Scientist: The starting design is a 76-residue minibinder against the tRNA-binding domain of the phenylalanine--tRNA ligase beta subunit from Staphylococcus haemolyticus.

Target: SKDIKNLVVGYIQSKEKHPDADKLNICQVDIGEEEPVQIVCGAPNVDAGQHVIVAKVGGRLPGGIKIKRAKLRGERSEGMICSLQEIGISSNVVPKAYENGIFVFQTEVEPGTDAL

Starting design: HDKKLEKKFEKRIKELERELEEAVKKGDSKKITKVFDETLKLLDKILKKQPDDKKLINLIYKLHRKATWAFHSSDD

This is the structural model for those sequences.
């Protein structure tokens, strides 16, 4: 589709260090579905309790890119927690707080809500 | 922070970016995995040796996200 689909608000319920990579975290993320999804994230600012932008498996991004499951150092990852740059915000206007990491909503937003 | 070491790390980052781009175009998942692993090692080294070099830290995290994205992307 021409439209971005399956970018939703996620709530990070837990964060644990990846057993085989200390710069990766295994996150359980509520995306408004019956069960949370597991996402492996290497962003320096990821933490439990955050409301974030999640690109869901099976979603479409501009350019025909389709999001798929991955295994990062042996742990399943079922989506991406997005940076502002990845959703199309120009790097020169991205706040310093997010230039190396993921975007974090400053208020609570219902998980599963369309993030755009 | 050491300008010589900074340039050495920048050169390595550029090399890994090239390797990642080539691996993605070819659909070479083994190479993508190798670049991802080397990127994690380089990130750790940069954080230990040049923790105050914001330019270098921005560059390595950008590469890390590209490699992570490559794991989650399908070819057209």
């Amino acid at each position: 589709s021409k439209d971005i689909k399956n970018l939703v608000v996620g709530y990070i319920q837990s964060k644990e260090k990846h057993p085989d990579a200390d710069k990766l975290n295994i996150c359980q993320v509520d995306i408004g579905e019956e069960e949370p999804v597991q996402i492996v994230c290497g962003a320096p600012n990821v933490d439990a309790g955050q409301h974030v932008i999640v690109a869901k498996v099976g979603g479409r991004l501009p350019g025909g890119i389709k999001i798929k499951r991955a295994k990062l150092r042996g742990e399943r990852s079922e989506g991406m927690i997005c940076s502002l740059q990845e959703i199309g915000i120009s790097s020169n206007v991205v706040p310093k707080a997010y230039e190396n990491g993921i975007f974090v909503f400053q208020t609570e937003v219902e998980p599963g809500t369309d993030a755009l | 922070h050491d300008k010589k070491l900074e340039k050495k790390f920048e050169k390595r980052i550029k090399e890994l970016e090239r390797e990642l781009e080539e691996a993605v175009k070819k659909g070479d998942s083994k190479k993508i995995t190798k670049v991802f692993d080397e990127t994690l090692k380089l990130l750790d080294k940069i954080l230990k040796k040049q923790p105050d070099d914001k330019k270098l830290i921005n560059l390595i995290y950008k590469l890390h996200r590209k490699a992570t994205w490559a794991f989650h992307s399908s070819d057209d």

How does it sit?

Colleague: All structures and binding outcomes here are computed predictions, not measurements. The binder's second helix lies against target Lys23, Leu24, Leu72 and Arg73. Its third runs from target Asn100 past Gly42, Glu86 and Met80, and its tail reaches target Lys66.

Scientist: Does H72F leave the target bound more firmly?

Colleague: No, far less firmly, in the prediction. Binder His72, on helix 3, nestles against target Ala70, Leu72 and Met80 and hydrogen-bonds to Ser77 and the Gly79 backbone. Phenylalanine's ring cannot make those bonds, which may be why no reliable pose emerges. The start remains the working design.

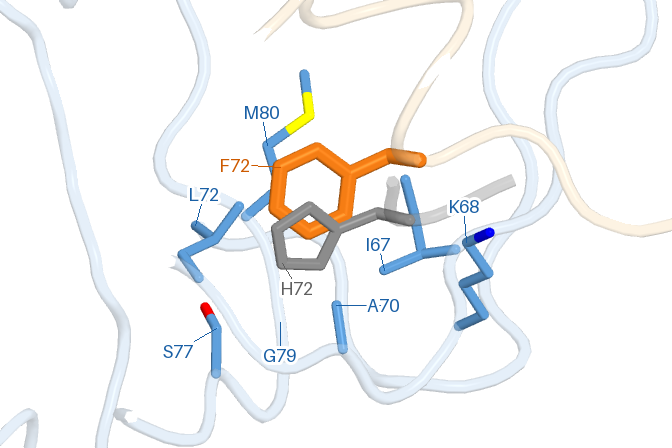
H72F near target Ser77, Gly79 and Met80, with the old side chain gray, the new one orange and target residues blue. Each close-up shows one of several predicted models, with close polar atoms joined by dashes; the text counts only contacts that most of the models share.

Scientist: Is I57Y bad news for binding?

Colleague: Yes, it is predicted to be very bad news. Binder Ile57, on helix 3, only grazes target Asn100, yet tyrosine leaves the placement uncertain. The ring may be too bulky, but the contacts don't explain it.

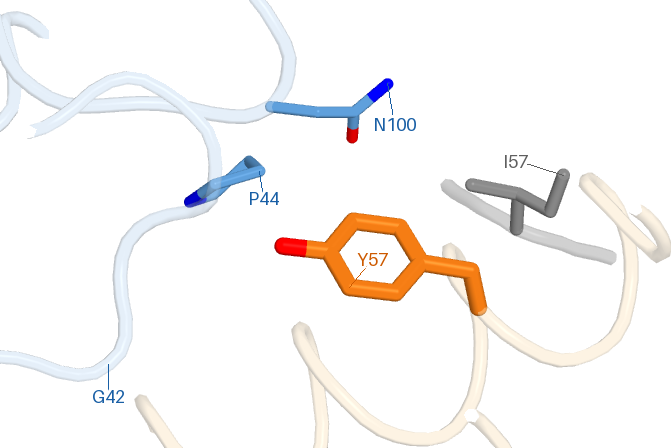
I57Y near target Gly42, Pro44 and Asn100.

Scientist: Characterise the outcome of D37Q, L40M and D44E together.

Colleague: Greatly impaired predicted binding, with no dependable pose. On helix 2, binder Asp37 and Asp44 form salt bridges with target Arg73 and Lys23 respectively, while binder Leu40 rests against target Leu24 and Arg73. Removing the Asp37 charge could matter, but no substitution is isolated.

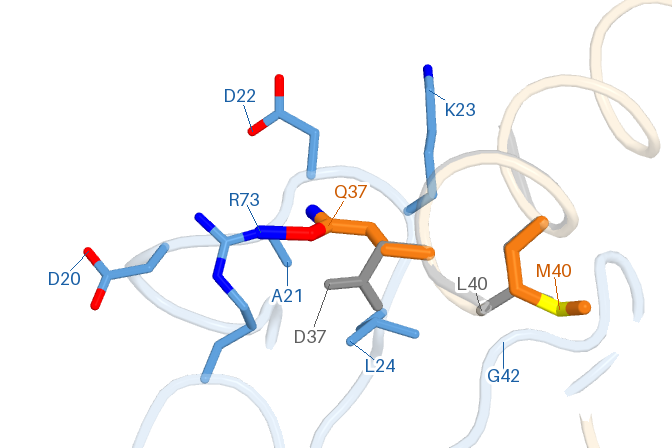
L40M and D37Q near target Lys23, Leu24 and Arg73, with the old binder laid onto the new pose.

Scientist: Does the N58K, H64F, S74F variant retain, exceed or fall short of the working design's binding?

Colleague: It roughly retains it, as modelled, and isn't carried forward. Binder Lys58 trades a hydrogen bond to target Asn100 for a salt bridge with Glu99. Binder Phe64 keeps target Gly42 and adds Leu24, while binder position 74 loses its backbone bond to target Lys66. Gains and losses may cancel.

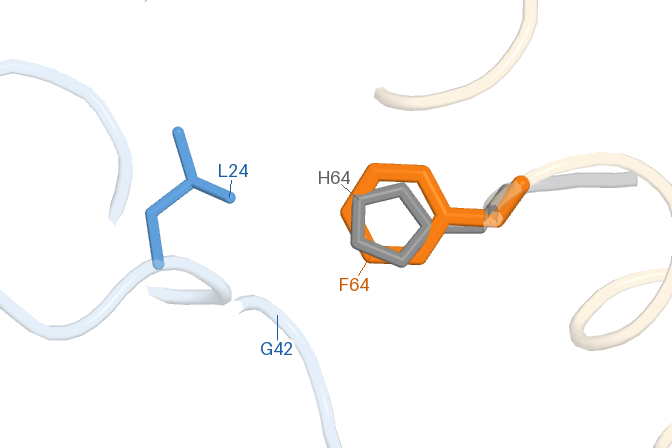
H64F beside target Leu24 and Gly42.

Scientist: Is the target held more firmly with H64W, R65D and W69L?

Colleague: No, the predicted hold is weaker. Binder Trp64 adds a hydrogen bond to the target's Gly42 backbone, and binder Leu69 keeps target Met80 while exchanging Leu61 and Glu86 for Ile65. But binder Asp65 puts a negative charge beside target Glu86, where arginine makes a salt bridge. That repulsion plausibly contributes.

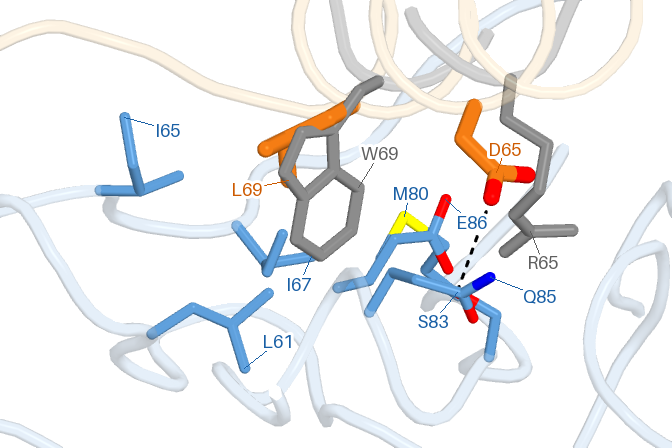
R65D and W69L near target Ile65, Met80, Ser83 and Glu86.

Scientist: Is H72I bad news?

Colleague: Yes, computed binding falls steeply, and the binder has no settled position. Isoleucine is branched and nonpolar, so it probably cannot replace histidine's flat ring and its bonds to target Ser77 and Gly79.

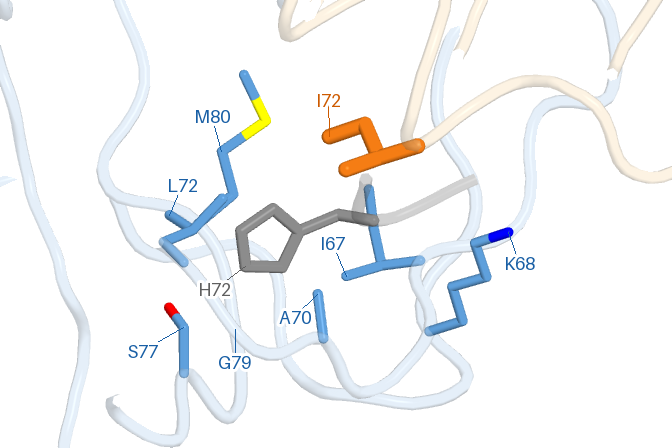
H72I among target Ala70, Ser77, Gly79 and Met80.

Scientist: How would you characterise F71D?

Colleague: Severely impaired binding is predicted. Binder Phe71, on helix 3, leans on target Leu72, and aspartate yields no trustworthy pose. A charge is probably costly against that greasy side chain.

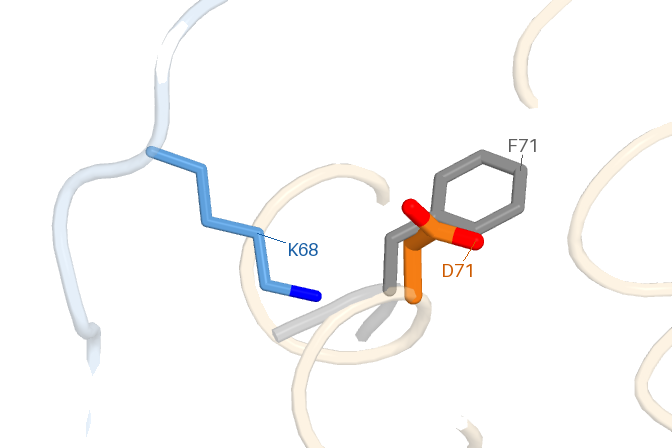
F71D with target Lys68, the old binder laid onto the new pose.

Scientist: Does combining N58K, H72N, S73D and D76E retain, exceed or fall short of the working design's binding?

Colleague: It falls far short in the prediction, with no clear docking. Beforehand, binder Asn58 bonds to target Asn100, binder Ser73 skims the surface and binder Asp76 has no lasting contact. Losing binder His72 is the likeliest cause, as asparagine is polar but lacks the ring, though the other substitutions may contribute.

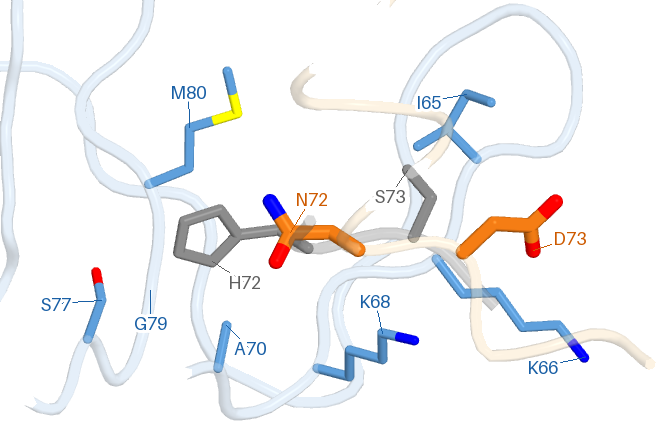
H72N and S73D near target Lys66, Lys68, Ser77 and Met80.

Scientist: Do D44E, N58S and W69A leave the target bound more firmly?

Colleague: Yes, more firmly, as modelled, and this becomes the working design. Binder Glu44 touches target Lys23 without the former salt bridge, binder Ser58 loses the bond to target Asn100, and binder Ala69 keeps only target Met80. Although binder Phe71 gains target Ala70, these contacts don't explain the improvement.

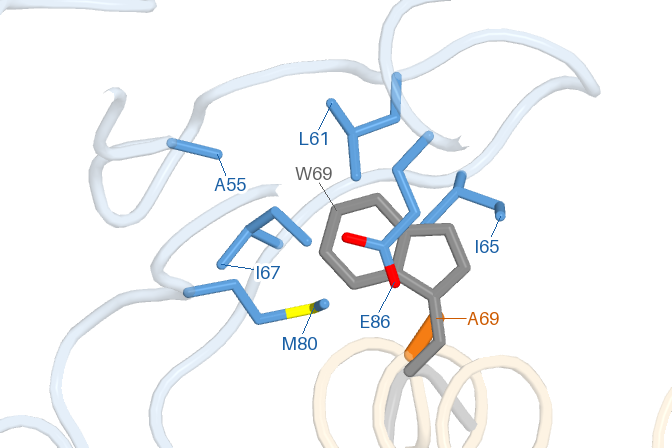
W69A near target Leu61, Met80 and Glu86.

Scientist: Are I57L, S58K, S74H and D75P bad news?

Colleague: No, they're good news for predicted binding, and all are carried forward. Binder Lys58 forms a salt bridge with target Glu99. In the tail, Pro75 gives up a salt bridge with target Lys68 to lie against that residue and Ala70. Binder positions 57 and 74 make little or no contact before or after. The new charge pair or a stiffer tail could be responsible.

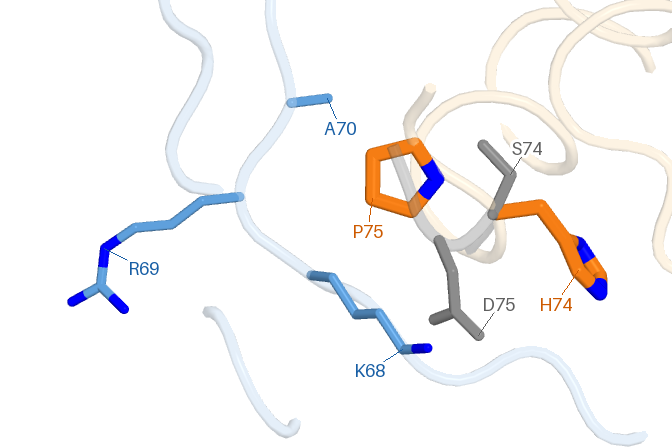
D75P and S74H near target Lys68, Arg69 and Ala70, with the old binder laid onto the new pose.

Scientist: Characterise the outcome of F36Y, H72Y and P75W.

Colleague: Heavily impaired predicted binding, without a credible pose. Binder Phe36, on helix 2, gains a hydroxyl where it meets target Leu24 and Leu72, and the tail loses its proline. Tyrosine may also be too long for binder His72's niche, though the effects can't be separated.

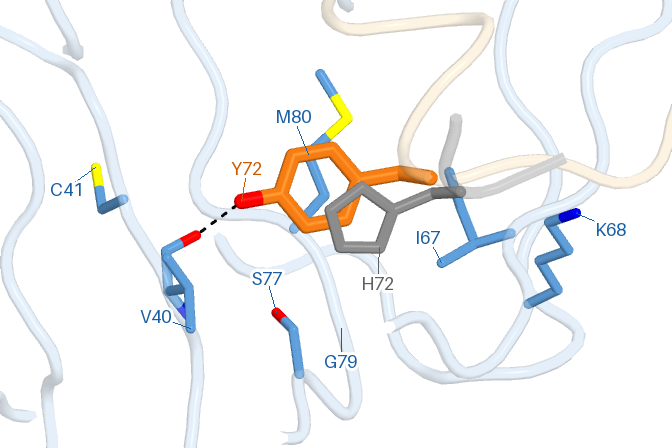
H72Y near target Val40, Cys41, Ser77 and Met80.

Scientist: With R65N, A69W, H72D and P75A, does binding match, exceed or fall short of the working design's?

Colleague: It is expected to fall far short, and the placement is unreliable. The binder gives up Arg65, which bonds to target Glu86 and the Ile81 backbone, along with its own His72 ring and Pro75. Bulk also returns beside target Met80. Any of these could contribute.

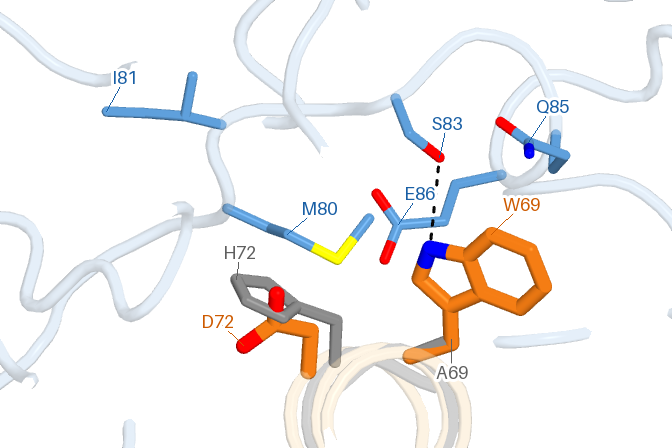
H72D and A69W with target Met80, Ile81 and Glu86, the old binder laid onto the new pose.

Scientist: Does H64F alone give a firmer hold?

Colleague: No, a far weaker one is predicted. Binder Phe64 touches target Gly42 as histidine does, but binder Arg65 loses its bonds to target Ile81 and Glu86, and binder Phe36 leaves target Leu24. The ring seems to disturb nearby contacts. The earlier combination containing it comes out about level, so the cost apparently depends on context.

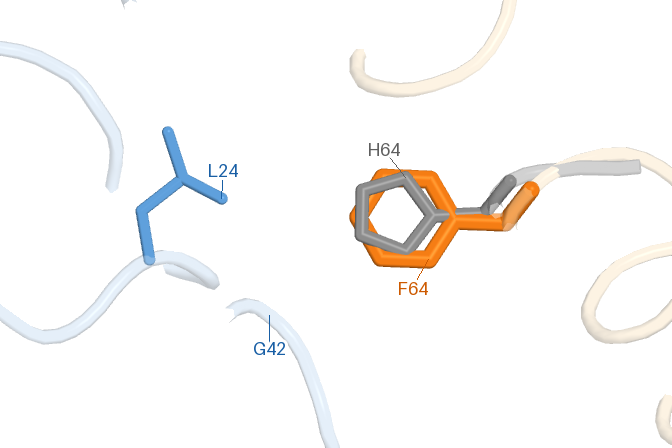
H64F next to target Leu24 and Gly42.

Scientist: Is E22K bad news?

Colleague: No, neither good nor bad in the prediction, and it isn't kept. Binder position 22, on helix 1, makes no sustained target contact with either charge, which probably explains the indifference.

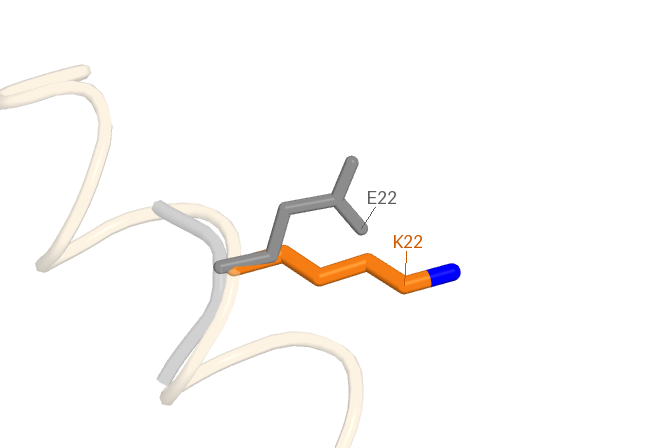
E22K, with no target residue close enough to be drawn.

Scientist: Characterise L40M, Y61E, R65N and H72Y together.

Colleague: Sharply impaired computed binding, with no convincing pose. Binder Tyr61 normally lies against target Pro44 and Asn100, and glutamate removes that aromatic surface. Binder Leu40, Arg65 and His72 are interface residues too, so the blame can't be assigned.

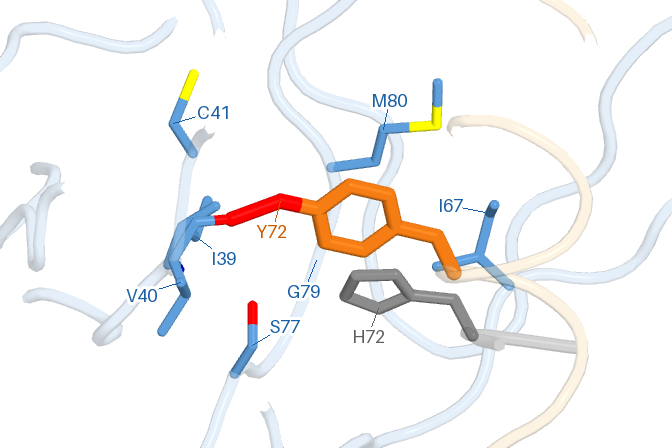
H72Y near target Ile39, Cys41, Ser77 and Met80.

Scientist: Does S73N retain, exceed or fall short of the working design's binding?

Colleague: It slightly exceeds it, as predicted, and is kept. At the end of helix 3, serine only brushes target Ile65, Lys66 and Lys68. Asparagine rests on Ile65, hydrogen-bonds to the Lys66 backbone and bonds to Lys68 through its own backbone. The longer amide seems better able to reach that strand.

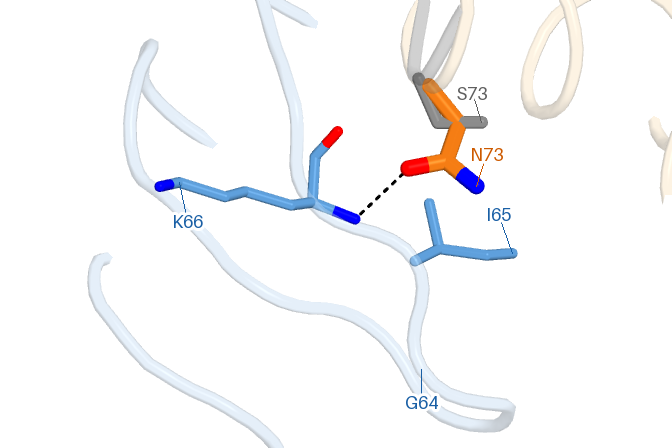
S73N beside target Gly64, Ile65 and Lys66.

Scientist: Does F71V leave the target bound more firmly?

Colleague: Yes, more firmly in the prediction, and it joins the working design. Valine keeps target Leu72 but releases Ala70 and Lys71, while binder Asp37 gains a backbone hydrogen bond to target Arg73. A smaller nonpolar group may let the binder seat better, without the charge that aspartate brings here.

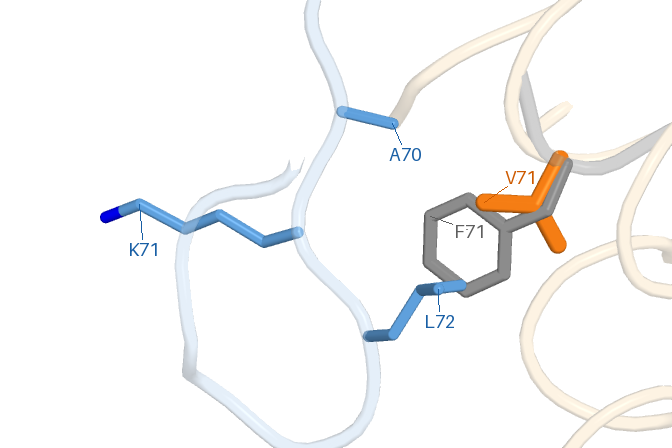
F71V beside target Ala70, Lys71 and Leu72.

Scientist: Are R18K, D37E, H64F and N73S bad news?

Colleague: Yes, predicted binding worsens, so they aren't kept. Binder position 18 stays off the interface, binder Glu37 preserves the salt bridge with target Arg73, and binder Phe64 still meets target Gly42. Binder Ser73 loses the bonds to target Lys66 and Lys68. The single-substitution trials make H64F and N73S the likely causes.

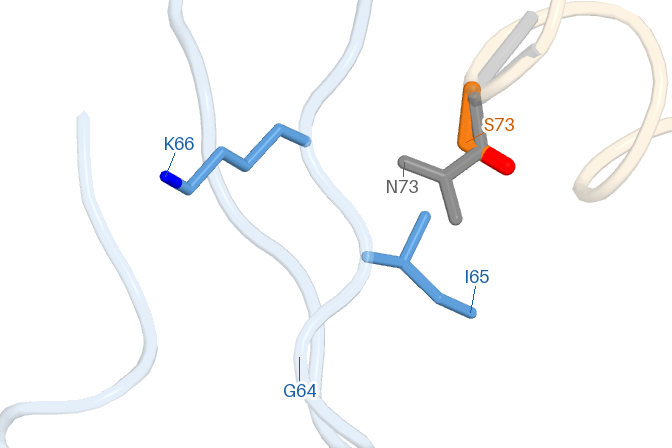
N73S beside target Gly64, Ile65 and Lys66.

Scientist: Which design is best overall?

Colleague: The one carrying D44E, I57L, N58K, W69A, F71V, S73N, S74H and D75P, which is predicted to bind far better than the start.

Final design: HDKKLEKKFEKRIKELERELEEAVKKGDSKKITKVFDETLKLLEKILKKQPDDKKLLKLIYKLHRKATAAVHNHPD

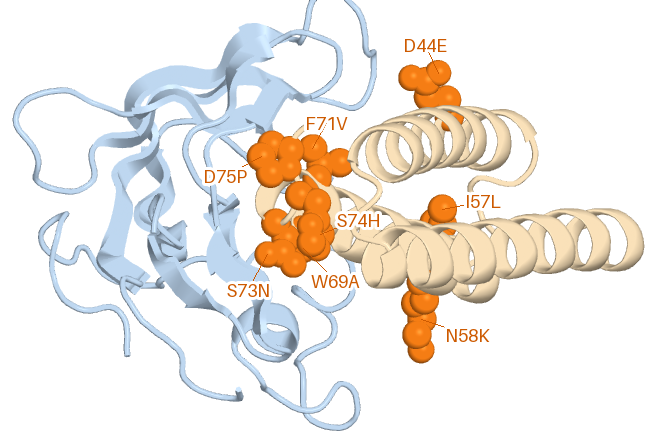
The final complex, with the target pale blue, the binder pale orange and side chains that differ from the start as orange spheres.

Scientist: What does this target want from a binder?

Colleague: Above all, the predictions favor histidine at binder position 72, packed beside target Met80 and hydrogen-bonded to Ser77 and Gly79. Every variant replacing it fares far worse. On either side, they favor a small nonpolar Val71 against target Leu72 and, slightly, an Asn73 amide reaching the target's Lys66 backbone.

The best modelled interface also pairs charges: binder Asp37 with target Arg73, and binder Arg65 with target Glu86. Binder Phe36 and Leu40 supply hydrophobic packing around target Leu24, and binder Tyr61 lays its ring against target Pro44. A positive Lys58, small Ala69 and rigid Pro75 appear to suit the binder too, though their support comes only from combinations.

On the binder, the predictions argue against aspartate at 71, tyrosine at 57, phenylalanine in place of His64 and, less certainly, an acid at 65. They do not consistently reward bulk or extra contacts, so a smaller side chain can be the better fit.